# Mutating a minibinder against an archaeal RNA pyrophosphohydrolase

Target sequence: MKKDLKYRKGVFIVTFARTSNGVEYLLLKRKLHWTGWEFPKGGIEKGEDTEKAVKRELKEETGLTPIRVRSMYVRGKYDYPKVFKDRPGIKGMQWKLFMAEVKKTDKIKLDSREHVGFKWVDFKTAKELVKFKEKKDSLKAIQSHLRAWDFILIRK

Starting binder: MKEELKEVLKEMEEKGLDMFDVLYFVNALEWILPEYKKNPKEKKKLSKYVKKQKKKIFKAISEGNYYTKEQVEKIIKKLKKYLKELLKNS

Modelled complex:
Amino acid sequence: MKKDLKYRKGVFIVTFARTSNGVEYLLLKRKLHWTGWEFPKGGIEKGEDTEKAVKRELKEETGLTPIRVRSMYVRGKYDYPKVFKDRPGIKGMQWKLFMAEVKKTDKIKLDSREHVGFKWVDFKTAKELVKFKEKKDSLKAIQSHLRAWDFILIRK
Amino acid sequence: MKEELKEVLKEMEEKGLDMFDVLYFVNALEWILPEYKKNPKEKKKLSKYVKKQKKKIFKAISEGNYYTKEQVEKIIKKLKKYLKELLKNS
């Protein structure tokens, strides 16, 4: 029985906007279980393309439609501390990392069942606020990519 | 693109660099090198090393493993060497 446990498939969606003050990251404040800040994330539905899952989850959680989505080719998994009743047979999540660019001027409409607030922050603050090593590492990977991208664009 | 390569080389001289700084360097070089038209043998060698290091960094991040300071220093030293050879006859 327990040897048949599976990982739920999901996406991490490091969401950012370009502003006159530089790159800012969107963090959502969790409503339940533990308090804290996280970037958007969510499950992949059966048969769903991963990029579609990124767009669907971002829309559901924030009301935003990204102007650009990119896979970062980073993936991982983590185990839940226990098998939850509402997810029988699931021992954890297997995730793939994406970044999503949005316009900061677009209106955010949170899913109030999951999150109670949001904020836009710079990289330093995002890294400090987001919990867990794999999520901090995800932010660092996107920042490294964006730094290189900006280096090329600015020097044109 | 020569000036961009020189600036990347200058940034590699900074202290306290880590695996995510290496990721920045290999990303920047991957964007710059296709547009650099001189010294094709040296360019090919650097490009191959850049791609190899990017794959290894992604694997390390995925596995939750960080490079040691010594591993970072070795990679940066080799990146500098290849980049200097690429620029030497430009």

The site comprises a helical stretch of the target, from Lys133 to Arg155, and a loop and strand from Met72 to Gly76. Residues named below with numbers of 72 or higher are the target's; the rest are the binder's. All structures and binding effects are computed, with no experimental test. Each mutant is compared with the reference, the best design so far.

## Tyrosine 24 to glutamate, phenylalanine 58 to leucine, isoleucine 61 to tyrosine

What do these mutations in helices 2 and 3 do? Predicted affinity falls sharply. Originally, Tyr24 rests against the target's Arg147 and Ala148, Phe58 against Tyr73 and Val74, and Ile61 against Val74. The mutant has no reliable pose, so blame cannot be assigned.

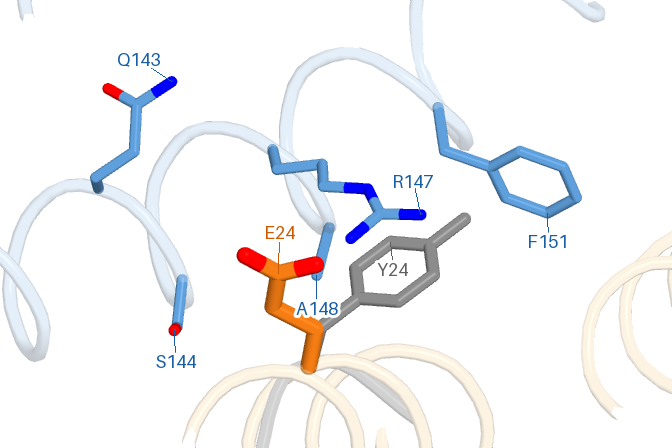
Tyrosine 24 to glutamate, overlaid on the earlier pose near Arg147 and Ala148, with the old side chain gray, the new orange and target residues blue. Each close-up shows one of several predicted models, with close polar atoms joined by dashes; the text goes by what most predictions agree on, which may be fewer bonds.

## Aspartate 21 to glycine, leucine 23 to glutamate, isoleucine 32 to alanine

How does helix 2 take these mutations? The mutant comes out far behind in the prediction, with no dependable placement. Removing Asp21's salt bridge to Arg147, putting charge where Leu23 meets Ala141 and Ser144, and shortening Ile32 beside Ile152 could each contribute.

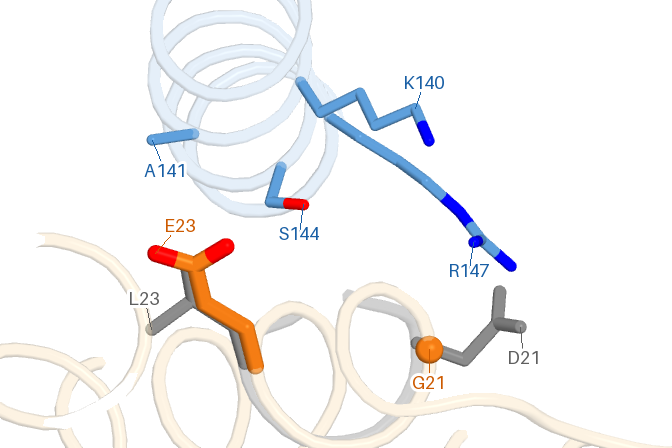
Leucine 23 to glutamate and aspartate 21 to glycine, overlaid on the earlier pose near Ala141, Ser144 and Arg147.

## Tryptophan 31 to methionine, lysine 51 to glutamate, phenylalanine 58 to leucine

What follows from this combination? Predicted affinity rises, making it the reference. In helix 2, Trp31 contacts only Ile152, whereas flexible Met31 also reaches His145, Ala148 and Trp149. In helix 3, Leu58 merely grazes the target loop, and neither residue at 51 makes lasting contact. Methionine plausibly helps, but is not tested alone.

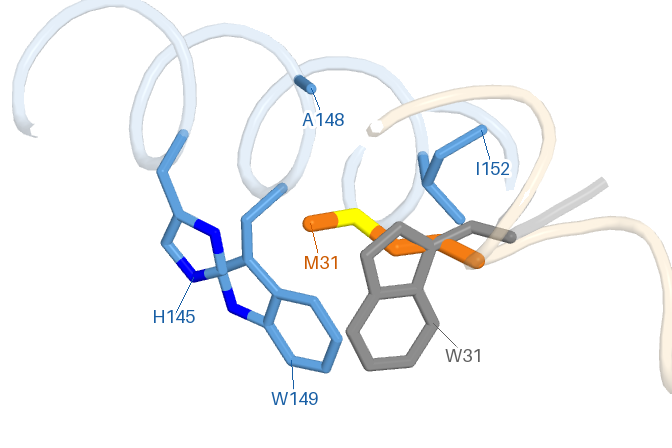
Tryptophan 31 to methionine, beside His145, Ala148, Trp149 and Ile152.

## Leucine 58 to serine

What does a small polar residue do here? It is predicted to be helpful and is carried forward. Ser58 packs against Tyr73 and hydrogen-bonds to its backbone, apparently improving on leucine's glancing contact, although Ser62 loses its bond to Arg75's backbone.

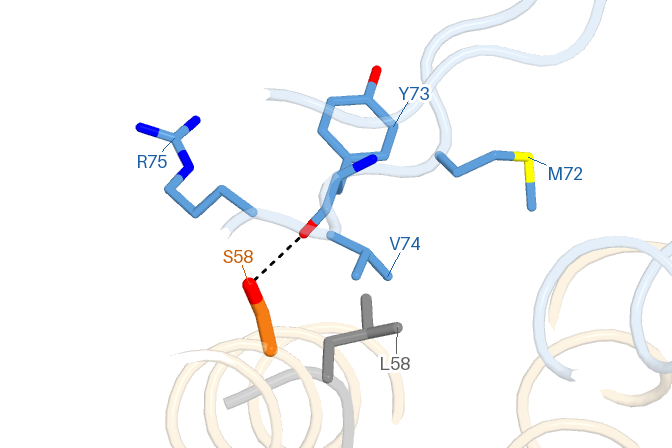
Leucine 58 to serine, near Met72, Tyr73 and Val74.

## Glutamate 11 to glutamine, methionine 31 to tryptophan, serine 58 to glutamine

How does one mutation in each of three helices fare? Predicted affinity drops steeply. Neutral Gln11 forfeits Glu11's salt bridge to Arg147, a possible cause. Trp31 keeps methionine's partners, and Gln58 bonds to the backbone of Met72 instead of Tyr73.

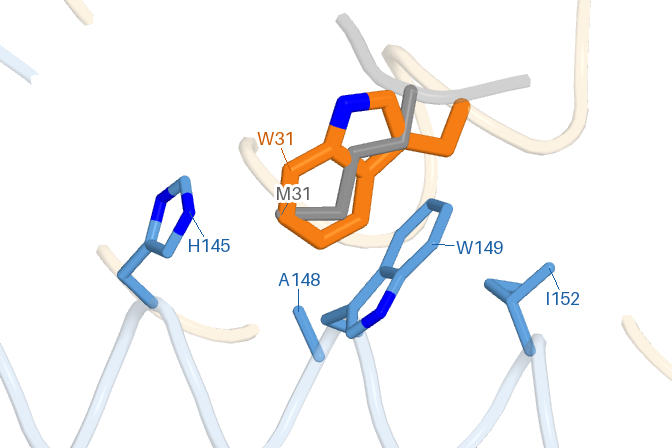
Methionine 31 to tryptophan, among His145, Ala148, Trp149 and Ile152.

## Lysine 15 to glutamate, asparagine 27 to tyrosine, isoleucine 61 to valine

Where does this trio rank? It comes out ahead in the prediction and becomes the reference. Loop residue 15, now negative, gains a salt bridge to Arg147. Asn27 only brushes the target, but the longer Tyr27 lies against Met72 and His145 and bonds to Met72's backbone. Val61 keeps Val74 and adds Trp95. Their individual shares are unknown.

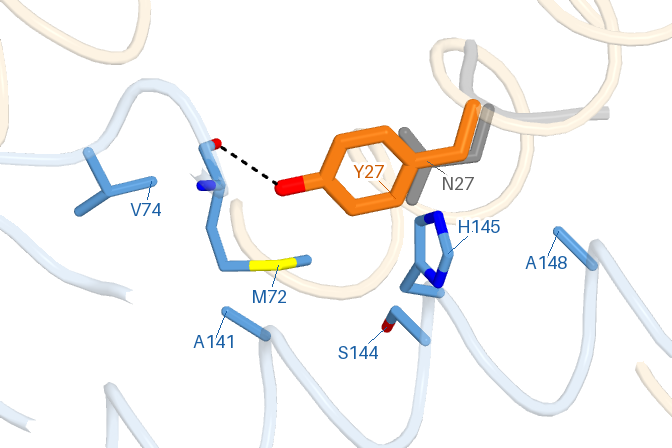
Asparagine 27 to tyrosine, near Met72, Ser144 and His145.

## Aspartate 18 to histidine

What happens at this loop position? The mutation is predicted to be very harmful. Asp18 pairs with Lys140 despite the nearby negative Asp137. His18 hydrogen-bonds to Asp137 but gives up the salt bridge, suggesting that the charge pair matters more.

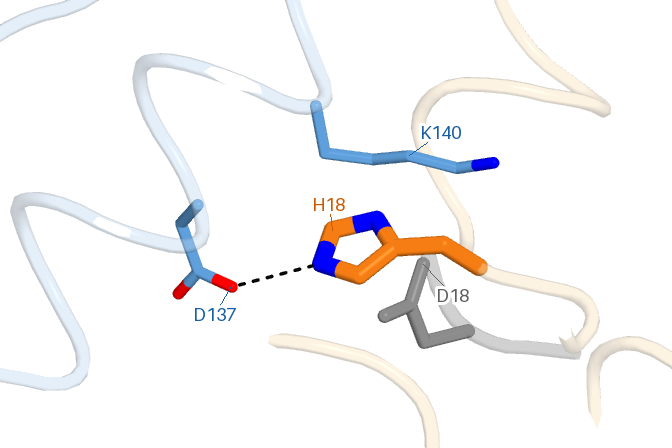
Aspartate 18 to histidine, beside Asp137 and Lys140.

## Serine 62 to alanine

Does this hydroxyl in helix 3 matter? Removing it is predicted to be harmless, and the reference stays. Ser62 only skims Arg75 and Gly76 here, as does alanine, so there seems little to lose.

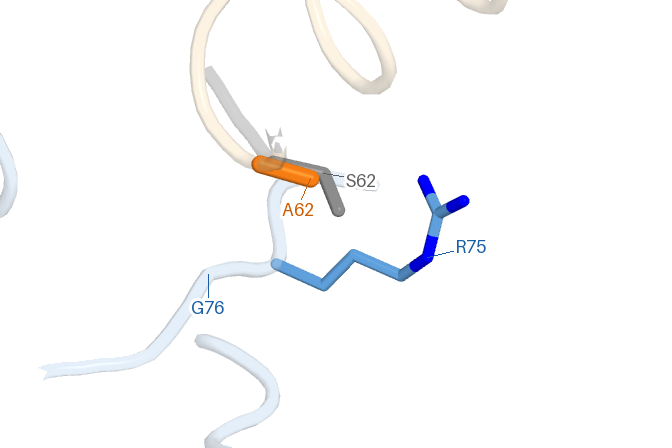
Serine 62 to alanine, near Arg75 and Gly76.

## Leucine 5 to isoleucine, aspartate 21 to glutamate, methionine 31 to glutamine

What comes of these similarly sized replacements? Predicted affinity falls a long way. Position 5 leaves Phe151, position 21 loses its current salt bridge to Lys140, and polar Gln31 retains only Trp149 and Ile152. Glu11 and Glu15 also release Arg147, so the damage may be shared.

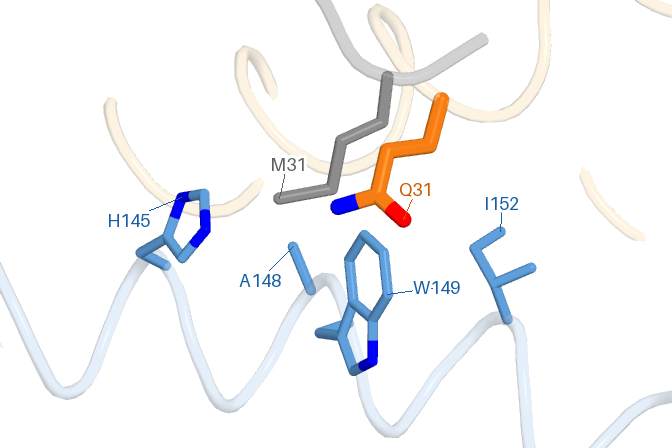
Methionine 31 to glutamine, near His145, Ala148, Trp149 and Ile152.

## Glutamate 15 to valine

How does a hydrophobic residue fare in this loop? It lands far behind in the prediction. Valine cannot replace the salt bridge to Arg147 and finds no stable partner, while helix 1 rearranges its contacts with Phe151. The lost charge is a likely cause.

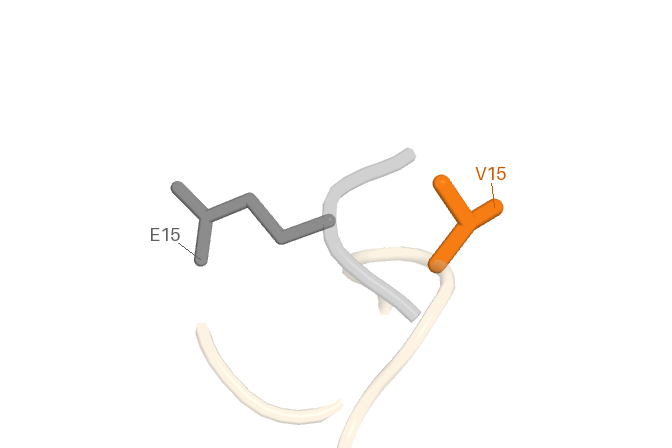
Glutamate 15 to valine, with the old binder overlaid on the new pose and no target residue close enough to draw.

## Leucine 5 to tyrosine

What does a ring do in helix 1? Predicted affinity falls. Both residues contact Phe151, but Met1 loses Phe151 and Arg155, and Ala28 loses Ile152. The bulkier side chain may disturb neighboring packing.

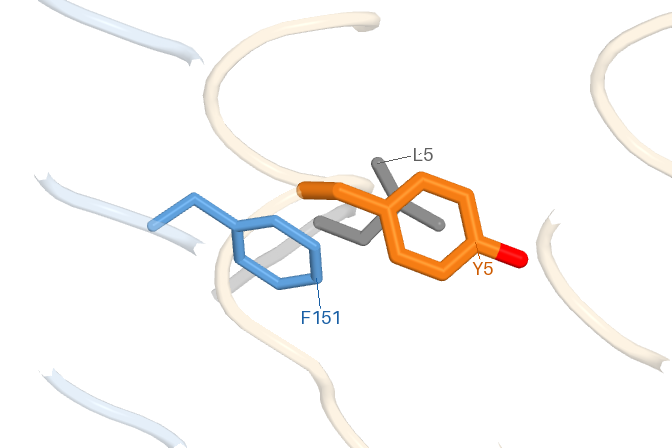
Leucine 5 to tyrosine, beside Phe151.

## Phenylalanine 20 to tyrosine

What does an added hydroxyl do in helix 2? It is predicted to be harmful. Position 20 keeps its contacts with Asp137, Lys140 and Ser144, so the cost may be indirect: Tyr66 loses its hydrogen bond to Asp137, and Glu15 its bridge to Arg147.

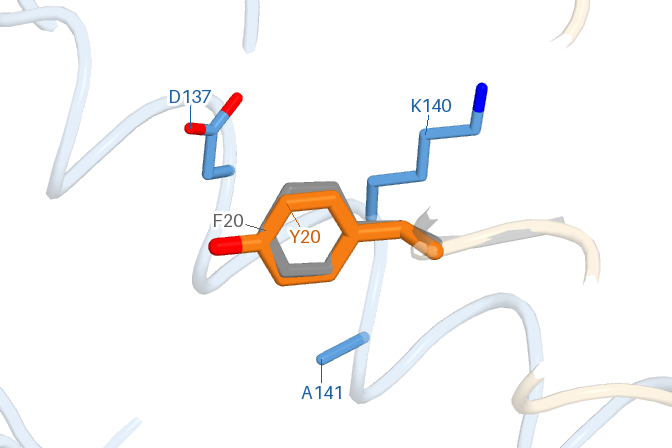
Phenylalanine 20 to tyrosine, near Asp137, Lys140 and Ala141.

## Glutamate 15 to proline, phenylalanine 20 to serine, isoleucine 32 to leucine

How do these three combine? Predicted affinity plunges, and no trustworthy pose emerges. Proline removes the charge facing Arg147, and serine removes the ring lying against Asp137 and Lys140. Either seems costlier than altering Ile32, which here hardly reaches Ile152.

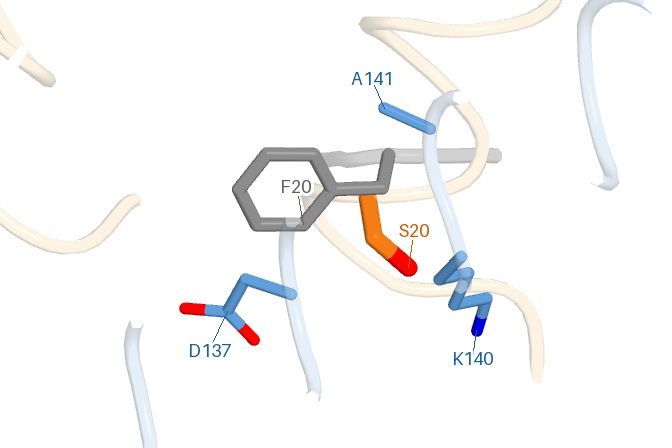
Phenylalanine 20 to serine, overlaid on the earlier pose near Asp137, Lys140 and Ala141.

## Serine 58 to leucine

What happens when leucine returns? The mutant comes out ahead in the prediction and becomes the reference. Ser58 has by now lost its hydrogen bond, whereas Leu58 makes hydrophobic contact with Val74. The pose shifts, and Phe20 regains Ala141. This reversal suggests that the preference at 58 depends on the surrounding mutations.

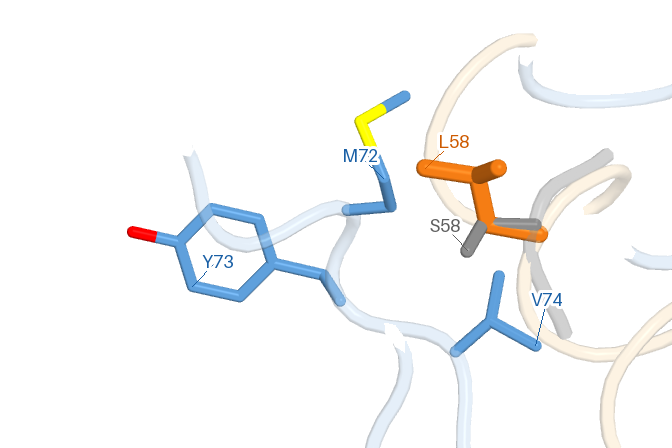
Serine 58 to leucine near Met72, Tyr73 and Val74, with the old binder overlaid on the new pose.

## Tyrosine 27 to leucine, alanine 28 to phenylalanine, tyrosine 66 to phenylalanine

What do more hydrophobic residues bring? They are predicted to be very harmful together, leaving the pose uncertain. Leu27 removes the ring against Ser144 and His145, Phe28 may crowd Ala148, and loop residue Phe66 lacks the hydroxyl that bonds to Asp137.

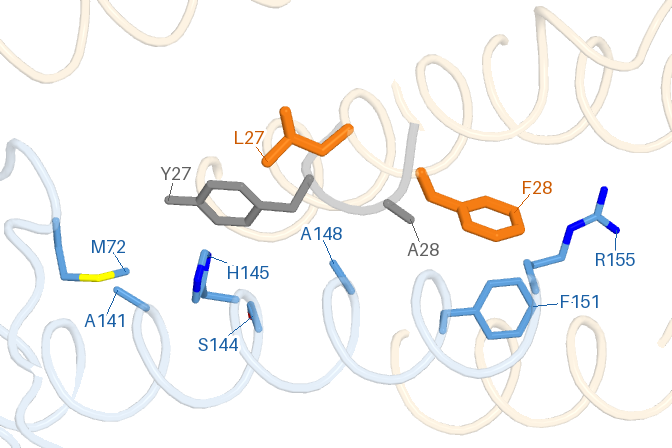
Tyrosine 27 to leucine and alanine 28 to phenylalanine, near Ser144, His145 and Ala148.

## Phenylalanine 20 to glutamate, tyrosine 24 to lysine, tyrosine 27 to glutamate

How do charges fare along helix 2? The mutant finishes far behind in the prediction, without a credible pose. The replaced rings cover the target helix from Asp137 to Ala148. Besides losing that packing, Glu20 may repel Asp137, and Lys24 may repel Arg147.

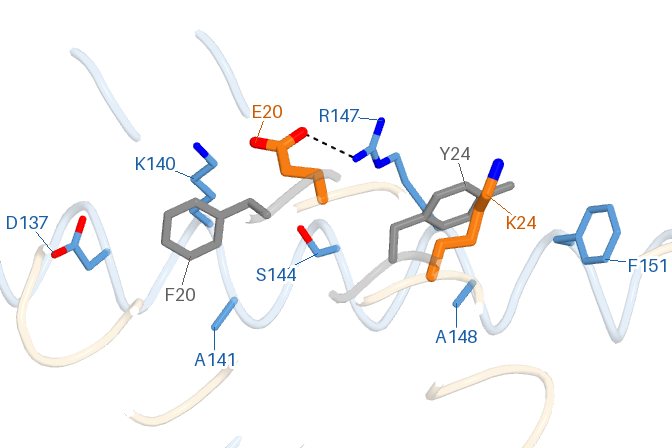
Phenylalanine 20 to glutamate and tyrosine 24 to lysine, near Asp137, Lys140, Ser144 and Arg147.

## What this target wants

The best design, far ahead of the start in the prediction, is: MKEELKEVLKEMEEEGLDMFDVLYFVYALEMILPEYKKNPKEKKKLSKYVEKQKKKILKAVSEGNYYTKEQVEKIIKKLKKYLKELLKNS

It carries Glu15, Tyr27, Met31, Glu51, Leu58 and Val61.

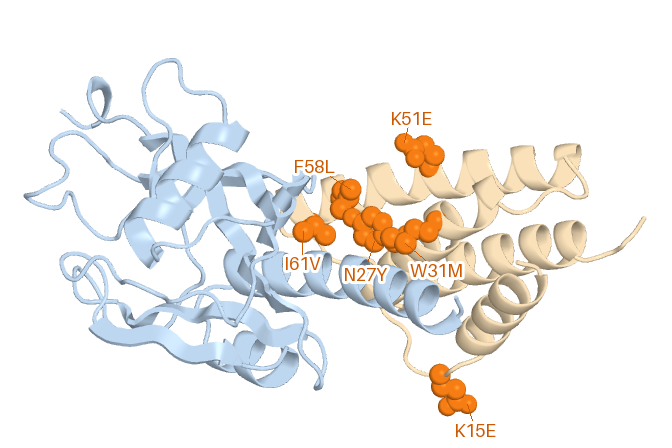
The final complex, with the target pale blue, the binder pale orange and mutated side chains as orange spheres.

The predictions favor a binder whose helix 2 covers the target helix with aromatic Phe20, Tyr24 and Tyr27 and hydrophobic Leu23, Met31 and Ile32, though most are tested only in combination. Helix 1 rests on Phe151, and Tyr66's hydroxyl bonds to Asp137. In the final pose, aliphatic residues at 58 and 61 suit Val74, while position 62 tolerates alanine in an earlier design.

Acidic residues are favored near the target's Lys140 and Arg147. Asp21 pairs with Arg147 in the final model, and Glu15 and Asp18 are costly to replace in the preceding reference, although their salt bridges do not persist. The predictions argue against removing these charges, replacing helix 2's packing residues with charged ones, or placing tyrosine at 5 or 20.